# Shaping an antibody around the end of a HEPN domain

A histidine, able to stack against rings and to donate or accept hydrogen bonds, sits near the C-terminus of our target, a HEPN domain-containing protein from Curtobacterium. The binder is an antibody Fv.

Target: MYVESTSHADWKAAGANAVLGGIAASDAICGALLGHHHLGEDHAAARRLLDQACAPDTRPGQHFKRLTDEKTHFQYSSSRVTQEKTRTLVTALERLVSTLHDRI

Starting design: VH: EVKLVESGGGLVKPGGSLKLSCTASGISLSQYVFSWVRQIPEKRLEWVASIAANGNTYYPDSVKGRFTISRDNVRNILYLQMSSLRSEDTALYYCARLRTEGYWGQGTLVTVSS VL: DIVMTQAAFSNPVTLGTSASISCRSTKSLVKYFGIIFLYWYLQKPGQSPQLLIYQASKRASGVPDRFSSSGSGTDFTLRISRVEAEDVGVYYCAQTATTKPTFGGGTKLEIK

Predicted structure:
Amino acid sequence: MYVESTSHADWKAAGANAVLGGIAASDAICGALLGHHHLGEDHAAARRLLDQACAPDTRPGQHFKRLTDEKTHFQYSSSRVTQEKTRTLVTALERLVSTLHDRI
Amino acid sequence: EVKLVESGGGLVKPGGSLKLSCTASGISLSQYVFSWVRQIPEKRLEWVASIAANGNTYYPDSVKGRFTISRDNVRNILYLQMSSLRSEDTALYYCARLRTEGYWGQGTLVTVSS
Amino acid sequence: DIVMTQAAFSNPVTLGTSASISCRSTKSLVKYFGIIFLYWYLQKPGQSPQLLIYQASKRASGVPDRFSSSGSGTDFTLRISRVEAEDVGVYYCAQTATTKPTFGGGTKLEIK
């Protein structure tokens, strides 16, 4: 698993993929439960839609926020990331995928 | 905290029908995939129906067309309508959430015998 | 359909020693994002099944750390370190990688 590597480049790749995967998982949850998903770049609006889809459970929205808050940092080529932060993002992705899998 | 309680099992002749119920508390049936799983005497577990949060239903070929899963979201009750019953449908039927938080009821026994 | 295969019996074990239970699937259980949809259940005598392991390696709430699971793709192993008397029962692997879950035939763990 890239997150368990000792390579900074592997951590950055794992985290960036986790963010993209989390957005895709959120869109799939919203599409399946509401019939549509958020189309813009406003992650707060996307989170509110996910919270609506999963209401009254706000945990999926919390995982989404954890991922999207780090999007720019993991995508920017000169930024530094840690293994610990990368693990946090991979865990958040796994929780979102579990939400999709548990509901659909 | 989460409790699933099945009922409606009994003895029925081949070709007959039976409707099982599963009353849920501490969890909303409308929010997750819920399933019926039967256990044939000895060891075998066999999935027989699922209903997803969006209402989609799924069945294995062995029961498709004979079994129907449904739910009453207001009363929080899961149902399995069984028809054209056969001796091989004899089993203990569990109501279950199989995925991340595996919850199972105690089961209700269905016996199909002439 | 994905077929899940287990041996019907493990070798009987002495209390306090380790046991291993194997499971094989006919198709890979790895799905998008690298998540593996393999599950382990324990059915103790006279009880309903209870979840031990979800997503191939994650312990369910309340499950002691002497239970672990490994493997990827199609071959999986549940390992129980320091086997206790309460571990007696039938262990099932299951997949939910498709909309049609399937179960292994179960492996009975016996104590010498």
């Amino acid at each position: 698993m890239y997150v368990e590597s000792t390579s900074h480049a592997d951590w950055k790749a794992a985290g960036a993929n986790a963010v993209l995967g989390g957005i895709a998982a959120s869109d799939a949850i919203c599409g399946a439960l509401l019939g549509h998903h958020h189309l813009g770049e406003d992650h707060a609006a996307a989170r509110r839609l996910l919270d609506q889809a999963c209401a009254p459970d706000t945990r999926p929205g919390q995982h989404f926020k954890r991922l999207t808050d780090e999007k720019t940092h993991f995508q920017y080529s000169s930024s530094r990331v840690t293994q610990e932060k990368t693990r946090t993002l991979v865990t958040a992705l796994e929780r979102l995928v579990s939400t999709l899998h548990d509901r659909i | 905290e989460v409790k699933l309680v099945e009922s409606g099992g009994g003895l029925v002749k081949p070709g007959g029908s039976l409707k099982l119920s599963c009353t849920a508390s501490g969890i909303s049936l409308s929010q997750y995939v819920f399933s019926w799983v039967r256990q044939i005497p000895e060891k075998r577990l066999e999935w027989v129906a699922s209903i997803a949060a969006n209402g989609n239903t799924y069945y294995p070929d062995s029961v498709k067309g004979r079994f129907t899963i449904s739910r009453d979201n207001v009363r929080n009750i899961l149902y399995l309508q069984m028809s054209s019953l056969r001796s091989e449908d004899t089993a203990l039927y569990y109501c279950a959430r199989l995925r991340t938080e595996g919850y199972w009821g105690q089961g209700t026994l269905v016996t199909v015998s002439s | 359909d994905i077929v899940m295969t287990q041996a019907a019996f493990s070798n009987p074990v002495t209390l306090g020693t380790s046991a291993s239970i194997s499971c094989r699937s006919t198709k890979s259980l790895v799905k998008y994002f690298g998540i593996i949809f393999l599950y382990w259940y324990l059915q103790k005598p006279g009880q309903s099944p209870q979840l031990l392991i979800y997503q191939a390696s994650k312990r369910a709430s309340g499950v002691p750390d002497r239970f672990s699971s490994s493997g990827s793709g199609t071959d999986f192993t549940l390992r129980i370190s320091r086997v206790e008397a309460e571990d007696v029962g039938v262990y099932y692997c299951a997949q939910t990688a498709t909309t049609k879950p399937t179960f292994g035939g179960g492996t009975k763990l016996e104590i010498k």

Binder residues carry H: or L: for the heavy or light chain, numbered sequentially along each. Target residues have no prefix, so that histidine is H101. Every structure and binding effect here comes from computation, with no experiment behind it.

## 1. Around the target's tail

What is the impact of V to H at position H:33, F to H at L:37 and Y to D at L:39? The valine shares a backbone hydrogen bond with D102 and rests against R103 and I104. L:F37 lies against H101, which L:Y39 grazes.

Predicted binding strength falls sharply, and no reliable pose emerges. Trading greasy surfaces for polar ones may be the cost.

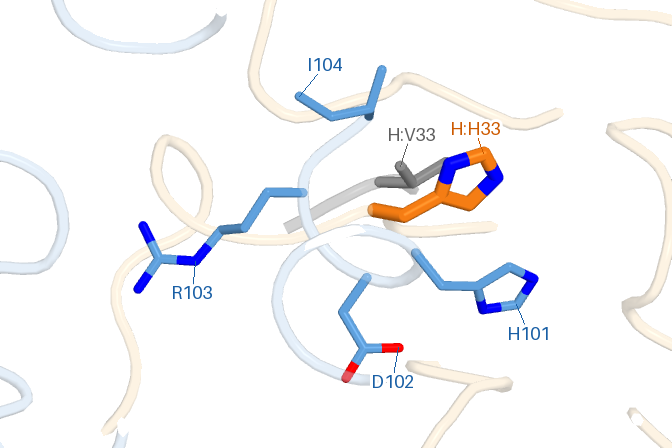
V to H at H:33 beside H101 to I104, with the old side chain gray, the new one orange and target residues blue. Only one of the repeated predictions is pictured each time, with dashes for its possible hydrogen bonds; only those that persist from model to model count as bonds in the text.

## 2. All three heavy loops

How is recognition altered by V to S at H:33, N to D at H:54, T to L at H:100 and Y to F at L:39? H:V33 and H:N54 touch I104, H:T100 hydrogen-bonds to D102, and L:Y39 brushes H101.

Modelled recognition worsens greatly, leaving the pose uncertain. Leucine has no hydroxyl to offer D102, one of several possible causes.

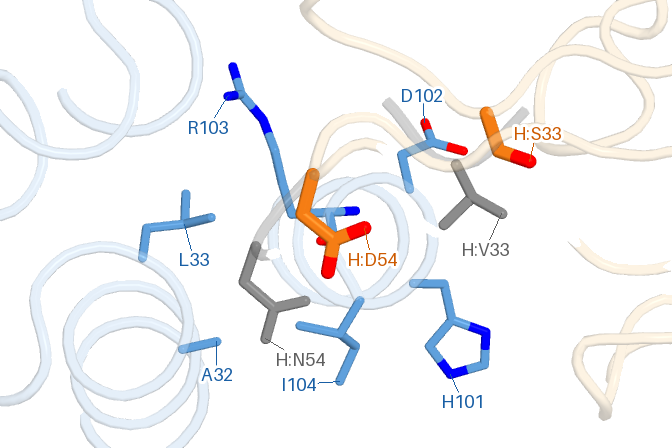
V to S at H:33 and N to D at H:54, near D102, R103 and I104.

## 3. Three tyrosines

Do Y to L at H:32, Y to K at L:32 and Y to N at L:39 make a gain-of-binding variant? The first ring rests on R103, while the others skim V97 and H101.

No, it is predicted to lose binding. H:L32 touches D102 instead, neither light-chain replacement holds a contact, and H:Q31 loses its bonds to A55 and R103. The rings may help seat these loops.

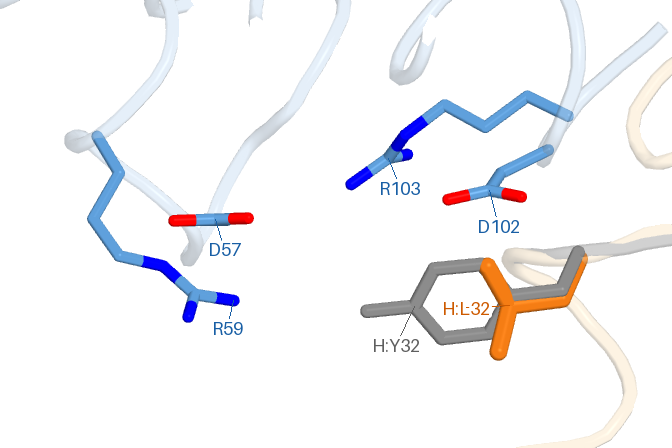
Y to L at H:32, with D102 and R103.

## 4. Moving aromatics

What follows from Y to D at H:32, N to F at H:54 and F to L at L:37? The originals touch R103, I104 and H101, respectively.

Computed binding strength drops steeply. With no dependable pose, the cause stays open, though two rings that met the target are gone.

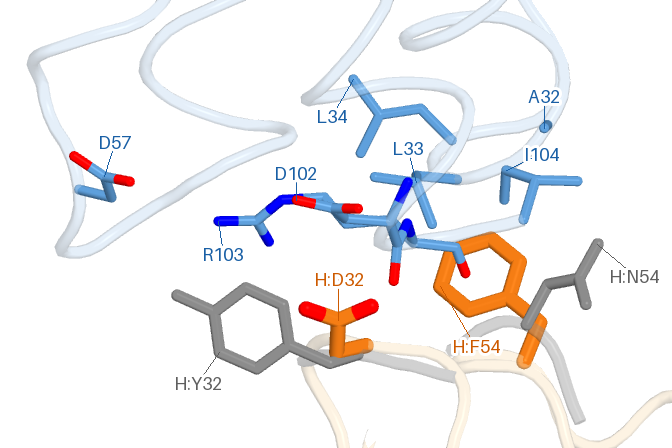
N to F at H:54 and Y to D at H:32, laid onto the earlier pose near R103 and I104.

## 5. Along the helix

How does recognition respond to N to V at H:54, Y to V at L:32, I to Y at L:35 and T to S at L:96? H:N54 meets I104, L:Y32 grazes V97, L:I35 sits against E94 and V97, and L:T96 hydrogen-bonds to H101.

Predicted recognition is much poorer, and the model cannot place the antibody with confidence. A tyrosine at L:35 might crowd the helix.

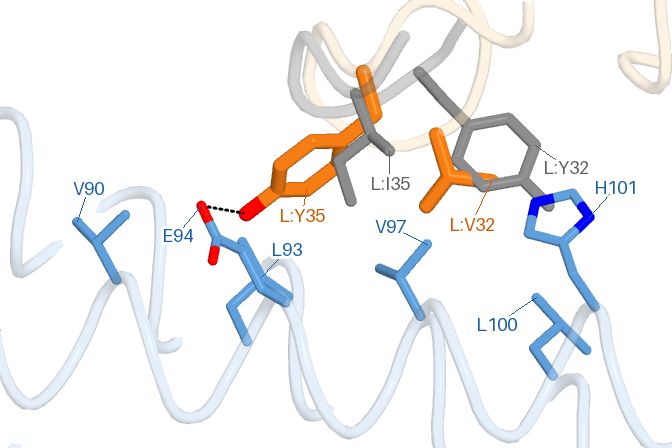
I to Y at L:35 and Y to V at L:32, near E94, V97 and H101.

## 6. The first light loop

Is binding gained with Y to D at L:32, F to Y at L:33 and F to P at L:37? L:Y32 brushes V97, L:F33 covers G21, L93 and V97, and L:F37 meets H101.

No, a large loss is predicted, with no trustworthy pose. Aspartate seems ill suited to this nonpolar patch, and proline could distort the loop.

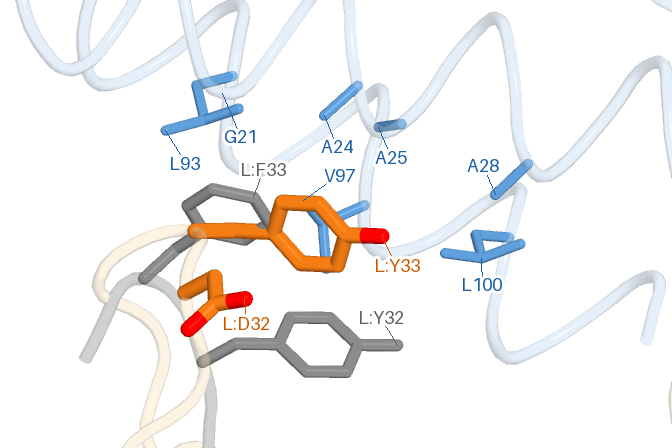
F to Y at L:33 and Y to D at L:32, facing G21, L93 and V97.

## 7. Larger hydrophobic groups

What do A to M at H:52, R to Y at H:99 and T to L at L:96 do to binding strength? The alanine touches I104. The other two hydrogen-bond to H101, and the arginine also leans on D102.

Modelled binding weakens drastically, and the pose is unresolved. There may be too little room for these groups.

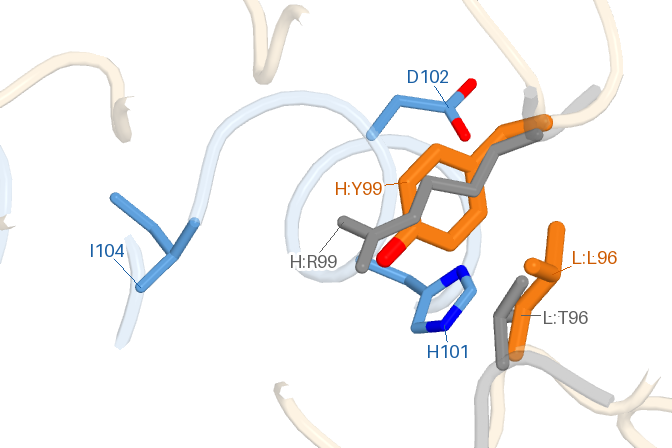
R to Y at H:99 and T to L at L:96, laid onto the earlier pose beside H101 and D102.

## 8. The salt bridge and two rings

Does recognition change with Y to L at H:32, R to K at H:97 and Y to W at L:39? H:Y32 rests on R103, H:R97 forms a salt bridge with D102, and L:Y39 skims H101.

Computed recognition worsens, although lysine keeps the bridge and tryptophan lies against H101. As in variant 3, H:L32 meets D102 and H:Q31 loses its R103 bond, so the shared leucine is a suspect.

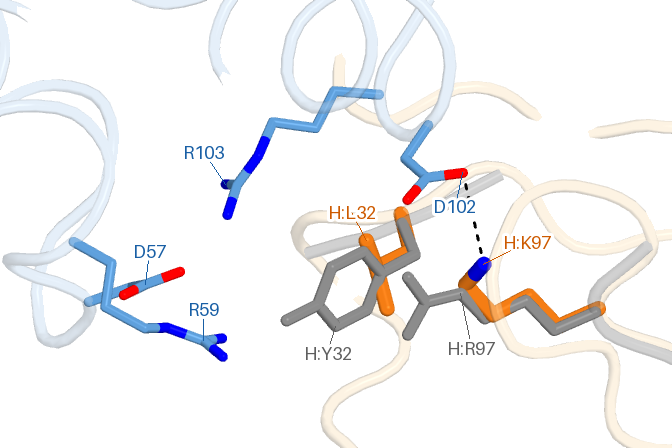
Y to L at H:32 and R to K at H:97, around D102 and R103.

## 9. Relocating an arginine

Should V to R at H:33, R to G at H:99 and F to Y at L:33 count as a gain of binding? H:V33 holds D102 to I104, H:R99 bonds to the H101 backbone, and L:F33 covers G21, L93 and V97.

Yes, a gain is predicted, and all three swaps enter the working design. H:R33 keeps the D102 backbone bond and adds one to the backbone of I104, the last residue shown, where a positive charge could suit the chain end. H:G99 only grazes D102, L:Y33 keeps G21 and L93, and L:T96 loses its H101 bonds. Moving the arginine may improve the fit, but no swap is isolated.

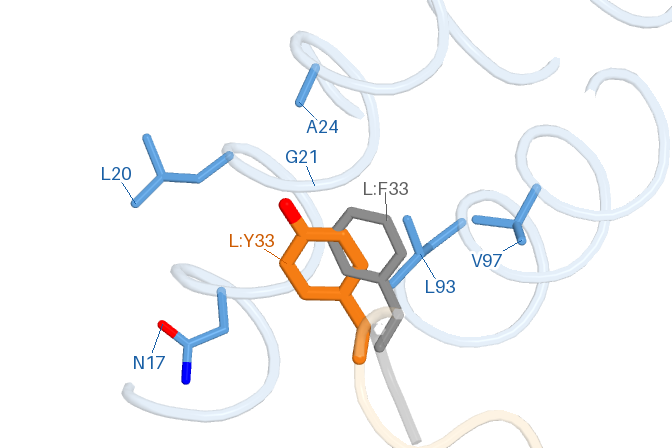
F to Y at L:33, with G21, L93 and V97.

## 10. The third loops

How is binding strength affected by E to Y at H:101, T to S at L:96 and P to T at L:101? Only L:T96 reaches the target, lightly, at H101.

Predicted strength increases, and all three are kept. L:S96 settles against H101, and H:R33 now bonds to it, though H:Y32 leaves R103. The other two make no lasting contact, so any help is probably indirect.

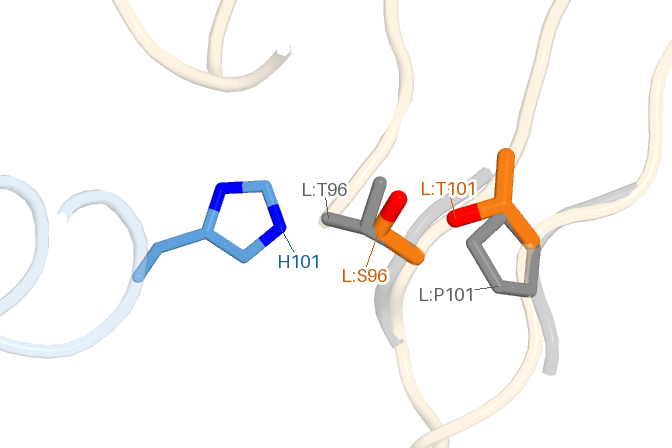
T to S at L:96 and P to T at L:101 near target H101, with the old binder laid onto the new pose.

## 11. Shorter side chains

What happens to recognition with Q to N at H:31, F to A at L:37, Y to T at L:39 and Y to Q at L:54? H:Q31 brushes R103, L:F37 covers V97 and H101, L:Y39 bonds to H101, and L:Y54 grazes S98.

Modelled recognition deteriorates badly. H:N31 just reaches D102, all three light-chain positions lose contact, and H:T100 drops its backbone bond to D102. Removing three rings probably leaves the helix poorly supported.

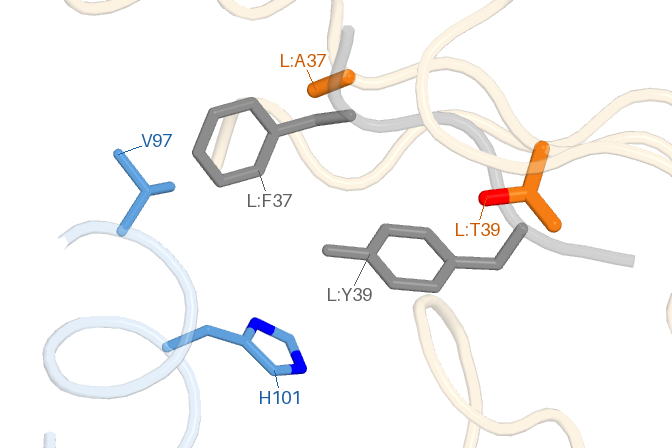
F to A at L:37 and Y to T at L:39, beside V97 and H101.

## 12. The histidine's neighbourhood

Is there a gain from F to M at H:34, G to S at H:55, Y to S at L:39 and K to R at L:100? Only L:Y39 engages the target, pressing on H101 and bonding to it.

Yes, computed binding improves, and all four join the working design. L:S39 scarcely reaches H101 and H:R33 lets go of it, while H:T100 closes onto H101 and D102. The other replacements stay clear of the target. These contacts do not readily explain the gain.

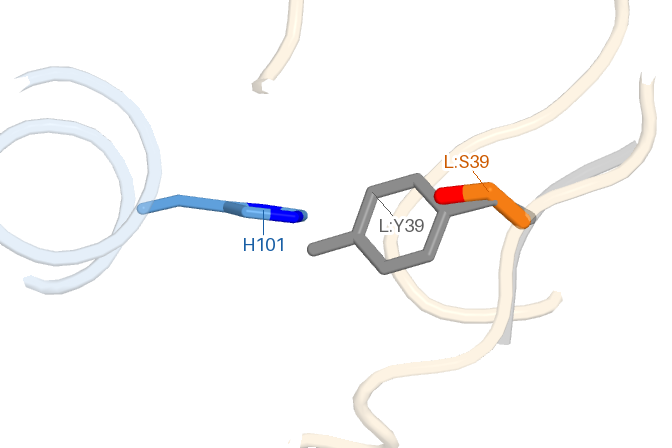
Y to S at L:39, next to H101.

## 13. Position 33 on both chains

How does binding strength respond to R to A at H:33, Y to F at L:33, S to T at L:96 and T to I at L:101? H:R33 grips D102 to I104, L:Y33 covers N17, L20 and G21, L:S96 bonds to H101, and L:T101 touches no target residue.

Predicted strength decreases greatly. Phenylalanine keeps the tyrosine's contacts, but alanine loses the I104 bond and L:T96 merely brushes H101. Those lost bonds are plausible causes.

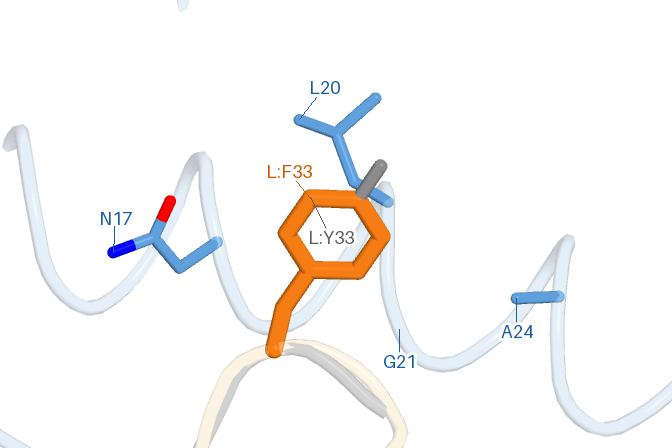
Y to F at L:33, against N17, L20 and G21.

## 14. Heavy 99 and the third light loop

How do G to R at H:99, S to T at L:96 and R to P at L:100 alter recognition? H:G99 skims H101 and D102, L:S96 bonds to H101, and L:R100 has no steady target contact.

Computed recognition is far worse. H:R99 and L:T96 both bond to H101, but H:T100 loses its bonds to D102, which may matter more.

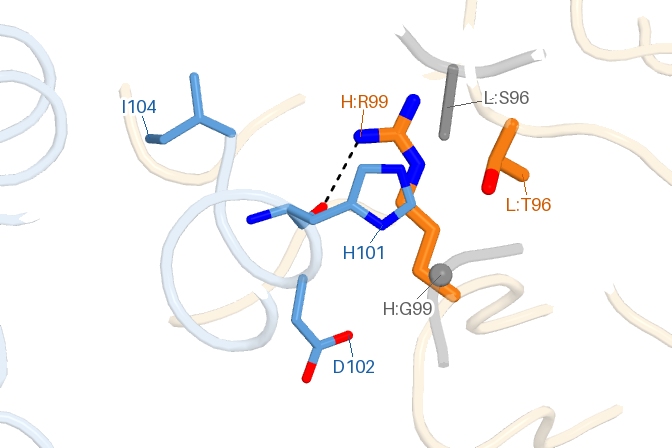
G to R at H:99 and S to T at L:96, around H101 and D102.

## 15. Heavy 99 and light 39

Do G to R at H:99, Y to D at H:101, S to Y at L:39 and A to V at L:56 gain binding? H:G99 and L:S39 graze H101, H:G99 and H:Y101 brush D102, and L:A56 makes no lasting contact.

No, a heavy loss is predicted. H:R99 and L:Y39 both bond to H101, yet contacts with A32, S98 and D102 vanish elsewhere. Crowding could be responsible, as could the new aspartate near acidic D102.

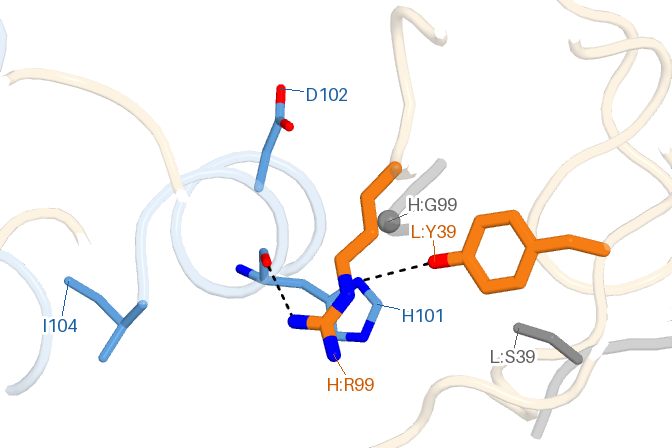
G to R at H:99 and S to Y at L:39, around H101 and D102.

## What this target wants

The best design is variant 12, which includes the swaps from 9 and 10. Its interface is confidently modelled, and it is predicted to bind far better than the start.

Final design: VH: EVKLVESGGGLVKPGGSLKLSCTASGISLSQYRMSWVRQIPEKRLEWVASIAANSNTYYPDSVKGRFTISRDNVRNILYLQMSSLRSEDTALYYCARLGTYGYWGQGTLVTVSS VL: DIVMTQAAFSNPVTLGTSASISCRSTKSLVKYYGIIFLSWYLQKPGQSPQLLIYQASKRASGVPDRFSSSGSGTDFTLRISRVEAEDVGVYYCAQSATTRTTFGGGTKLEIK

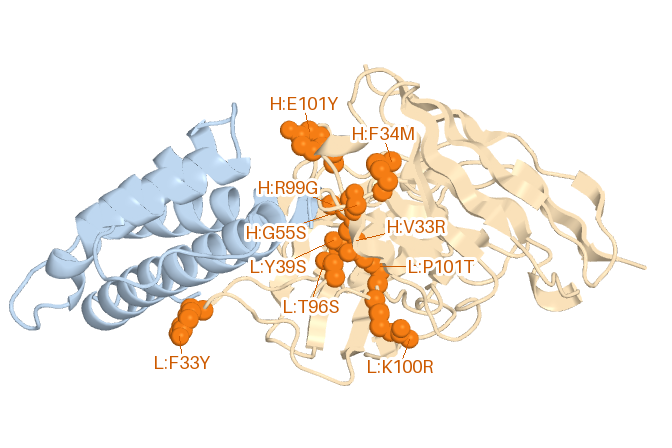
The final complex, with the target pale blue, the binder pale orange and changed side chains as orange spheres.

Since swaps came in groups, single-position preferences are inferences. The predictions favor a polar grip on the target's tail: H:R97 and the H:T100 hydroxyl at D102, H:R33 reaching I104, and backbone bonds from H:Q31 and H:A53 to R103.

Along the helices they favor rings at L:32, L:33 and L:37, with L:I35 beside them, covering the largely nonpolar surface from L20 to V97. At its edge, L:K58 pairs with E94 and L:Q55 bonds to S98.

Around H101, they favor small residues: H:G99, L:S39 and L:S96. Extra bonds to the histidine do not guarantee better predicted binding. The computed results argue against restoring arginine at H:99, sacrificing bonds to D102, or stripping the rings from H:32 and L:37.